Client: A tryptophan near the end of my target, a WG repeat-containing protein from Microcoleus sp. FACHB-831, meets an aromatic ring on my 66-residue minibinder.

The target is: MLQPQFDYAEPFQAGIARVRSGEKWGYINKMGQFIIQPQFDGVDDFYGDLAIVKIGNKYGCINKTGQLVIQPQFDELDYFYQEMARVRIASKYGYIDKTGKLAIQAQFDRAGSFSEDLARVKIGKKWGYISKTGKFAIQPQFEGADNFTEGQARVRIGGKWGYIRNPIE

The starting binder is: SQRLKDAFERYLRRFAMSTGLYSIPSRIDDMTKEQLLMFYARLMEEGEFQLARFLEQYMKEKGYIQ

Folding the sequences together gives this model.
């Protein structure tokens, strides 16, 4: 049994737990030993070999040894879906590749993750869909939009929901 | 579904990281009605319609809303 010693602790997941000691977060193994010493202002679980971390007010990614793979530079950072991660820079969303380089410049008021090679994005009050190149496959025109699944997506027009087919089929 | 529950709990973790508010539960089953309603409103404003519908259904199943 590990003695109570952390200011905050999360349940173990795949042999690793997130813990806060003082004001900094790190990761421990089941023996209570730090795998990664407390050093971050916020941490998420590992998803595969990467974890999202916060240093100051910026987000980046670390590997399982605690080394920065993506330098802390984003105001928001999501996990990777279809090799793309949504990021926010100031008030706009864009997408990075796994090296941390902007693949799609931050330009959207809201954005979703890539699913079936499309991402829902909002400009002003309207949603559309972009391809992985950042070009609109469907121009902004919907009041609401879901991710594509099984070749279709729910969209909202005139207060009502309907369905559209994935145009990249 | 378990997929949407997992996605919402990931959203909660990112919310805690962003705000520093770790008093908010990281699991939906530990949340109060008031917290669920607050996150429903946030999800709708952010355009997270799938997660918002999941939360609404969860609250209906718990008897928190009709």
């Amino acid at each position: 049994m590990l003695q109570p010693q952390f200011d905050y602790a999360e349940p173990f997941q795949a042999g690793i737990a997130r813990v806060r000691s003082g004001e900094k977060w790190g990761y421990i193994n089941k023996m209570g030993q730090f795998i990664i010493q407390p050093q971050f202002d916020g941490v998420d679980d590992f998803y595969g070999d990467l974890a999202i971390v916060k240093i100051g007010n910026k987000y980046g990614c670390i590997n399982k040894t605690g080394q920065l793979v993506i330098q802390p530079q984003f105001d928001e950072l999501d996990y990777f879906y279809q090799e793309m991660a949504r990021v926010r820079i100031a008030s706009k969303y864009g997408y990075i590749d796994k090296t941390g380089k902007l693949a799609i410049q931050a330009q959207f008021d809201r954005a979703g993750s890539f699913s079936e090679d499309l991402a829902r994005v909002k400009i002003g009050k309207k949603w559309g869909y972009i391809s992985k190149t950042g070009k609109f496959a469907i121009q902004p025109q919907f009041e609401g939009a879901d991710n594509f699944t099984e070749g279709q997506a729910r969209v909202r027009i005139g207060g009502k929901w309907g369905y559209i087919r994935n145009p990249i089929e | 579904s378990q997929r949407l529950k997992d996605a919402f709990e990931r959203y909660l973790r990112r919310f805690a990281m962003s705000t520093g508010l770790y008093s908010i539960p990281s699991r939906i089953d530990d949340m109060t009605k008031e917290q669920l309603l607050m996150f429903y409103a946030r999800l709708m404003e952010e355009g997270e319609f799938q997660l918002a519908r999941f939360l609404e259904q969860y609250m209906k199943e718990k008897g928190y809303i009709q």

Consultant: That is the target's Trp161, which joins Trp127 and Gly144 around binder Phe49, on helix 3. The binder's preceding loop faces target arginines, while helix 1 lays Met17 across the target's strands. Every structure and outcome here is predicted, and none is measured. Each mutant is compared with its parent, the best design so far.

Client: What do the binder swaps S26A and F49M do?

Consultant: Predicted affinity falls sharply, and the binder cannot be placed reliably. Its loop residue Ser26 only grazed target Glu10, whereas Phe49 packed against both tryptophans. Flexible methionine may replace a flat ring poorly, but neither swap is isolated.

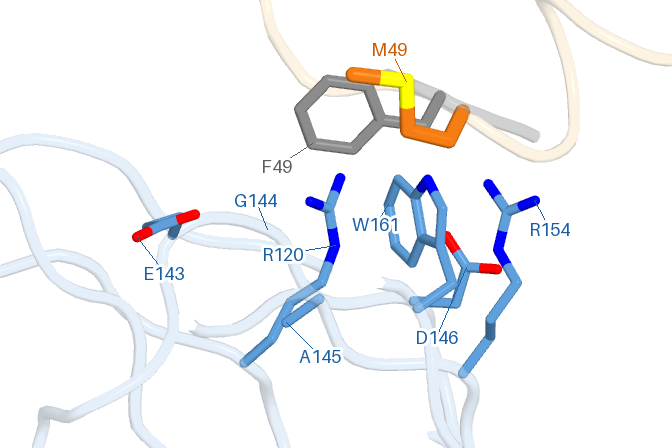
F49M near target Gly144 and Trp161, with the old side chain gray, the new one orange and target residues blue. Here and below, any dashes link polar atoms that lie close in one sampled model; a bond that most other predictions lack is treated as absent in the text.

Client: And S18A with F49Y?

Consultant: Predicted binding is improved, so this becomes the parent. Tyrosine keeps the ring's packing partners. On helix 1, Ala18 retains a backbone hydrogen bond to target Tyr59 but loses one to Lys54. These contacts don't explain the gain.

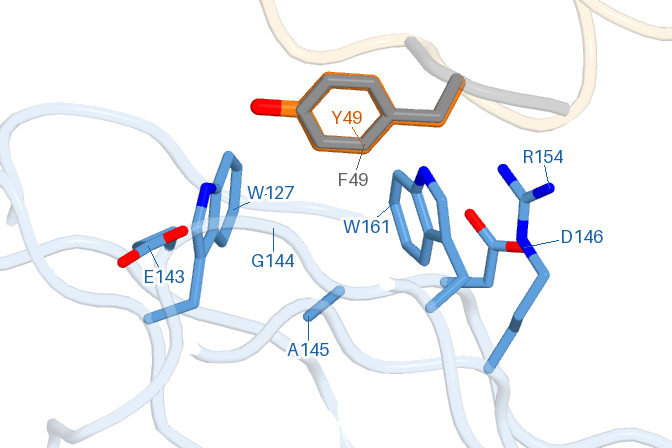
F49Y beside target Trp127, Gly144 and Trp161.

Client: What about G47R and Y49F?

Consultant: The pair is predicted to be very damaging, leaving no trustworthy arrangement. Binder Gly47, in the loop, bonded through its backbone to target Arg120. An arginine there may be repelled by that basic neighborhood.

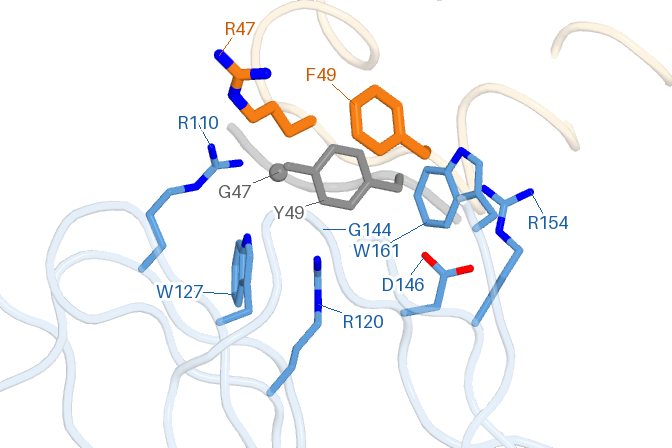
G47R and Y49F with target Arg110, Arg120 and Trp161.

Client: How do Y22I and Q50R fare?

Consultant: Predicted binding is weaker. Binder loop residue Tyr22 lay against target Tyr8 and Trp25; isoleucine keeps only the Tyr8 packing and loses a backbone bond to it. On helix 3, Arg50 trades packing against target Asp146 for hydrogen bonds to Asn147 and Thr149.

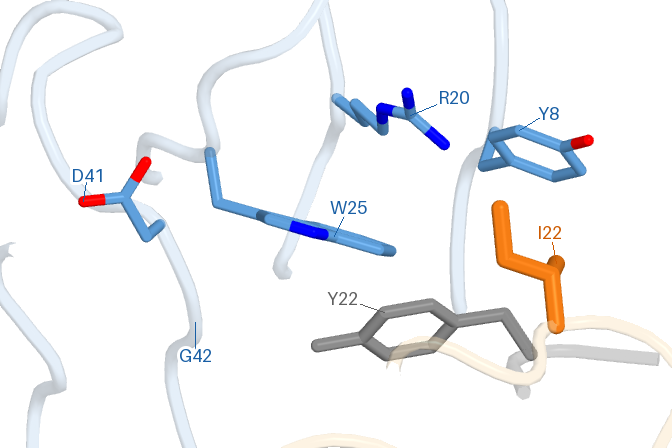
Y22I near target Tyr8 and Trp25.

Client: M17V with R53K?

Consultant: Predicted binding is greatly reduced. Valine, probably too short, loses methionine's contacts with target Val43, Asp44, Ile52 and Val53. On helix 3, Lys53 lacks arginine's salt bridge to target Asp146, and binder Arg13 also loses its bridge to target Asp44.

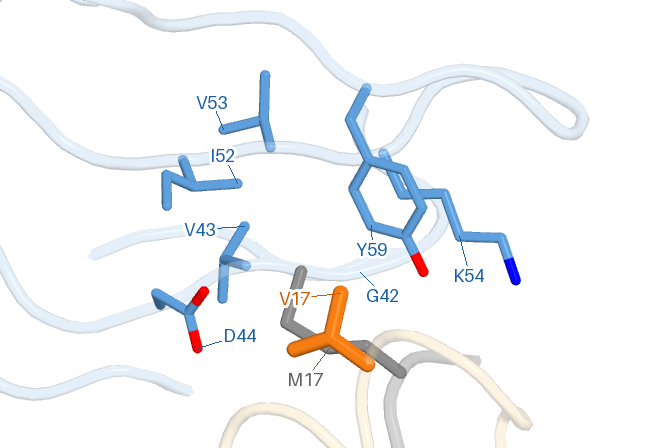
M17V among target Gly42, Val43 and Ile52.

Client: Suppose those positions take M17H and R53E.

Consultant: That is predicted to be harmful. Binder Glu53 pairs with target Arg154 instead of Asp146. His17 hydrogen-bonds to the target's Val43 backbone but leaves Ile52 and Tyr59, so the new polar contacts may not repay the lost hydrophobic packing.

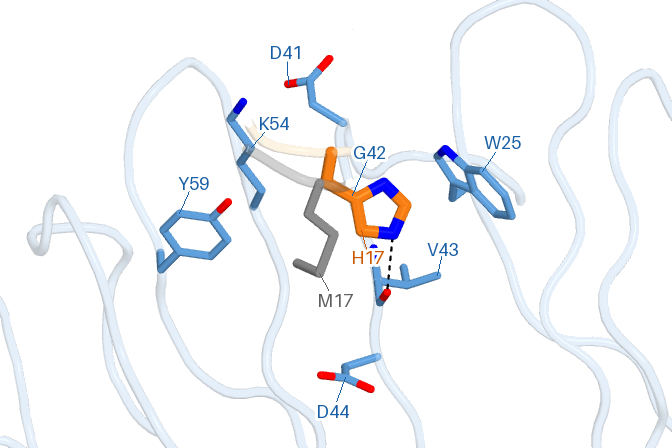
M17H with target Trp25, Gly42 and Val43.

Client: What happens with K5R, R14L and M17I?

Consultant: Predicted binding is essentially unchanged, and the parent stays. All sit on helix 1, where position 5 makes no lasting contact. Leu14 packs against target Ile52, which arginine only brushed, and Ile17 covers much of methionine's patch, apparently a fair hydrophobic substitute.

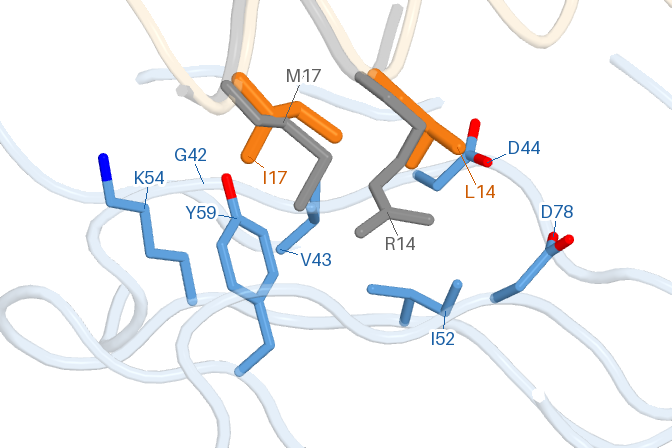
M17I and R14L near target Val43, Ile52 and Tyr59.

Client: And E46Y with Y49D?

Consultant: Predicted affinity falls steeply, with no dependable model of the complex. Binder Glu46, on helix 2, only skimmed target Arg110. Asp49 puts a small charged group where a ring met the target's tryptophans, a plausible cause, though Tyr46 may contribute.

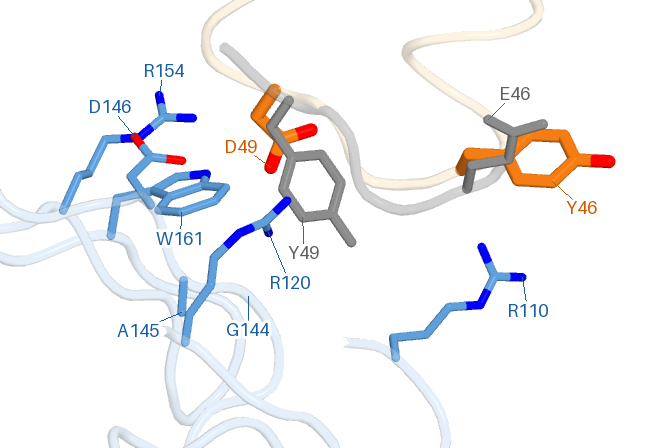
Y49D and E46Y with target Arg110, Asp146 and Trp161.

Client: S26H and Y49F?

Consultant: Predicted binding is reduced. Phe49 keeps the same packing partners, but His26 loses serine's hydrogen bond to target Glu10, and binder Ala18 loses its backbone bond to target Tyr59. Either swap could be responsible.

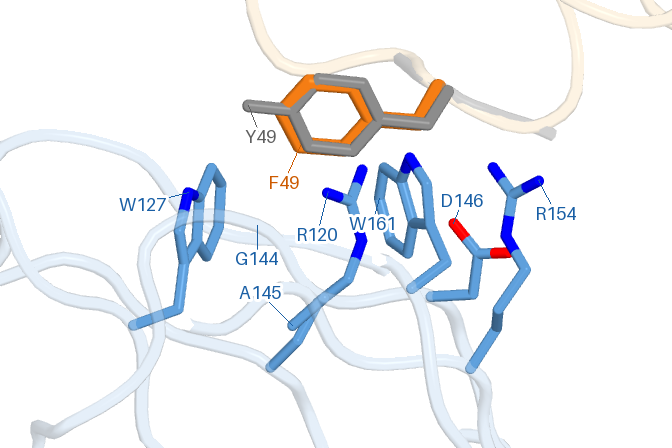
Y49F beside target Trp127 and Trp161.

Client: What if Y49F comes with M17Q?

Consultant: Predicted binding is much weaker, and the binder's placement becomes uncertain. Glutamine is about as long as methionine, but its polar amide may suit the patch around target Val43 and Ile52 poorly.

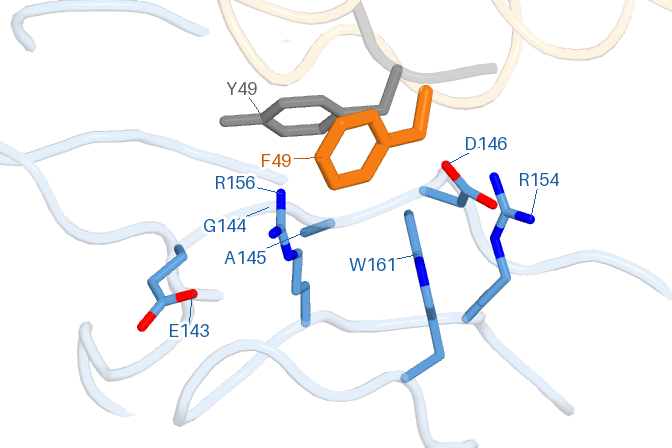
Y49F near target Gly144, Arg154 and Trp161.

Client: How about Y22L and Q50T?

Consultant: They are predicted to be damaging. Leu22 still reaches target Tyr8 and Trp25 but loses the backbone bond to Tyr8, while Thr50 hydrogen-bonds to target Asp146. This aromatic patch may prefer a ring, although both mutants at binder position 22 also alter position 50.

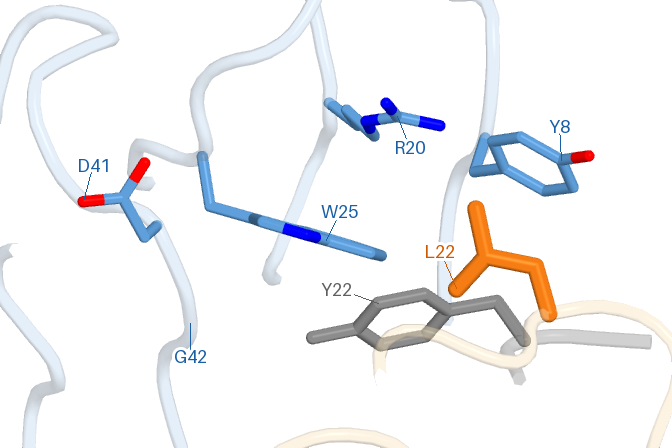
Y22L beside target Tyr8 and Trp25.

Client: G47A together with R53K?

Consultant: The pair is predicted to be tolerated, but isn't carried forward. Ala47 keeps the backbone bond to target Arg120 and adds packing against Trp127, which binder Tyr49 gives up. Lys53 loses the bridge to target Asp146, so gains and losses may cancel.

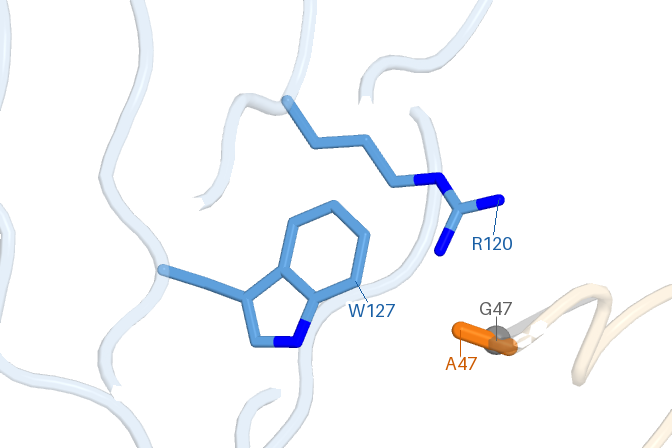
G47A with target Arg120 and Trp127.

Client: What do R14L, M17I and G47D give?

Consultant: Predicted affinity rises, making this the new parent. Asp47 keeps the backbone bond, forms salt bridges with target Arg110 and Lys122, and rests against Trp127. Leu14 meets target Ile52 and Tyr79, and Ile17 packs as before. Those two swaps made no clear difference alongside K5R, which suggests the gain comes from matching the target's positive charge.

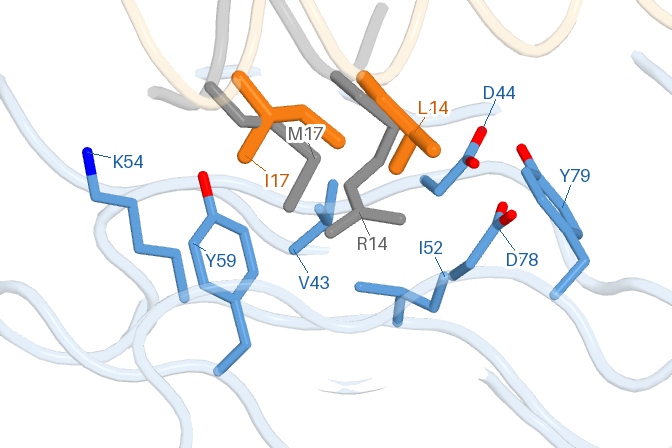
M17I and R14L among target Ile52, Tyr59 and Tyr79.

Client: And R13K, E46Y and E48Q?

Consultant: These are predicted to be very harmful, and no convincing complex emerges. Neutral Gln48 cannot keep the binder loop's salt bridges to target Arg86 and Arg120. On helix 1, lysine may not reproduce Arg13's bonds to target Asp44 and Tyr79. The swaps' effects can't be separated.

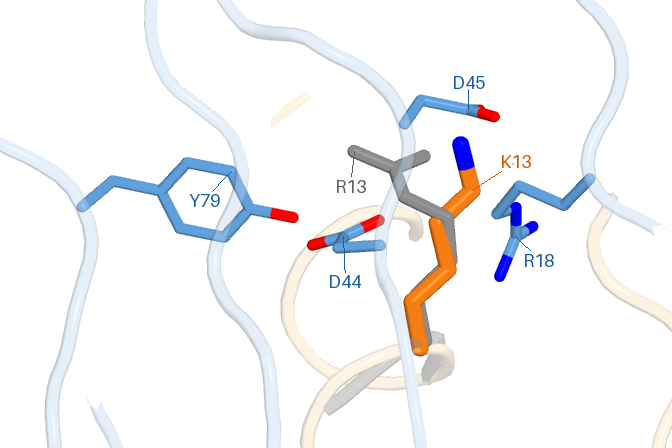
R13K, overlaid on the parent's pose, near target Arg18, Asp44 and Tyr79.

Client: What about D47G, Y49F and Q50E?

Consultant: Predicted binding is weaker. Gly47 forfeits the bridges to target Arg110 and Lys122. Glu50 loses glutamine's bond to the target's Asn147 backbone and brings a negative charge near Asp146, probably repelling it. Phe49 still packs against the tryptophans.

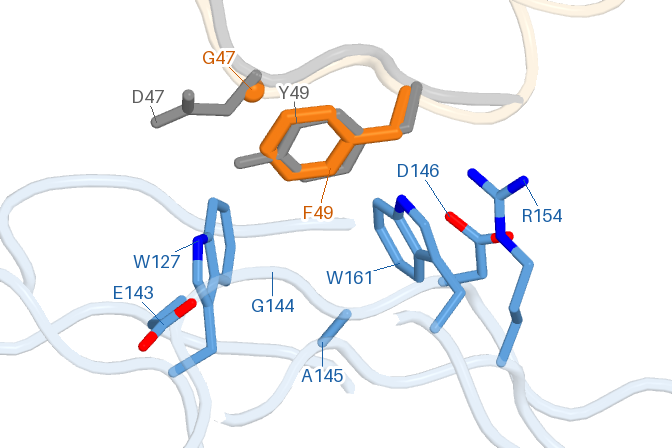
Y49F and D47G with target Trp127, Asp146 and Trp161.

Client: I17Y and A18W?

Consultant: Predicted binding is drastically reduced, without a reliable bound structure. Both positions lay close enough to bond to target Lys54 through their backbones, so two bulky rings may simply not fit.

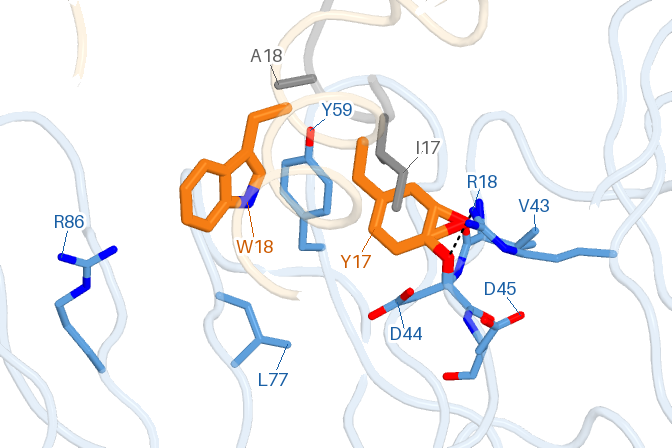
I17Y and A18W near target Val43, Asp44 and Tyr59.

Client: How do R13S and M44E fare?

Consultant: They are predicted to be advantageous, and both are kept. Binder Arg13 bridged to target Asp44 but sat near the target's positive Arg18. Serine hydrogen-bonds to both, plausibly relieving repulsion. Binder position 44, on helix 2, has no steady contact before or after, though an indirect effect is possible. Elsewhere, binder Tyr49 gains packing and a hydrogen bond with target Trp127.

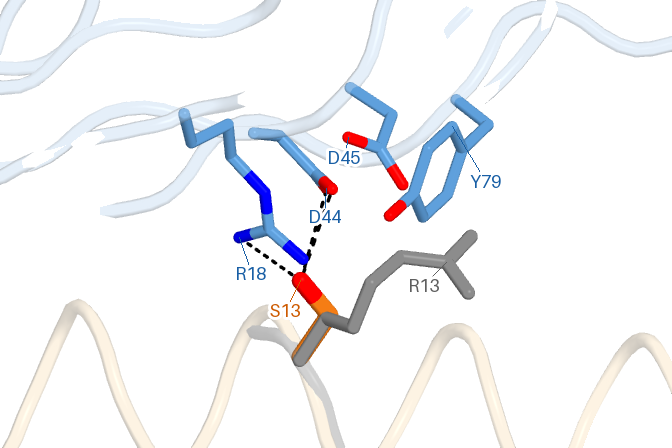
R13S beside target Arg18 and Asp44.

Client: Which design is best overall?

Consultant: That mutant, whose predicted binding is far stronger than the starting binder's, with a confidently modelled interface. It carries R13S, R14L, M17I, S18A, M44E, G47D and F49Y.

Its sequence is: SQRLKDAFERYLSLFAIATGLYSIPSRIDDMTKEQLLMFYARLEEEDEYQLARFLEQYMKEKGYIQ

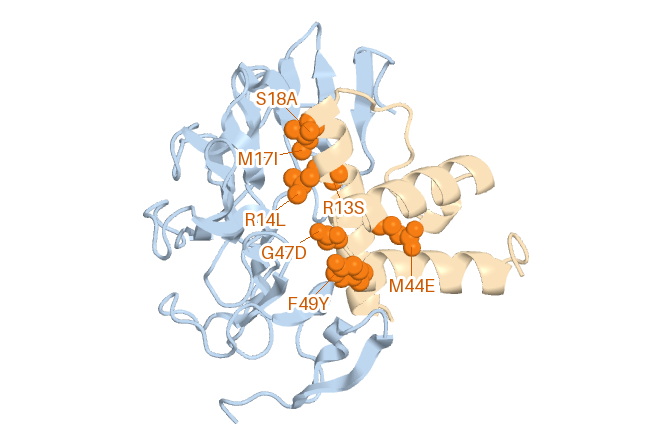
The final complex, with the target pale blue, the binder pale orange and side chains that differ from the start as orange spheres.

Client: So what does this target want from a binder?

Consultant: The predictions favor an aromatic ring at binder position 49, tyrosine in the best designs, against target Trp127 and Trp161. They favor acidic residues at 47 and 48, facing target Arg110, Arg120 and Lys122, and neutral Gln50 beside target Asp146. On helix 1, they favor a small polar residue at 13, leucine at 14, isoleucine or methionine at 17 and a small residue at 18, followed by Tyr22 against target Tyr8 and Trp25.

Because the swaps come in groups, individual preferences remain inferences. The predictions argue against losing the rings at 22 and 49, placing positive charge at 47 or negative charge at 49 or 50, neutralizing 48, and putting short, polar or bulky aromatic side chains at 17.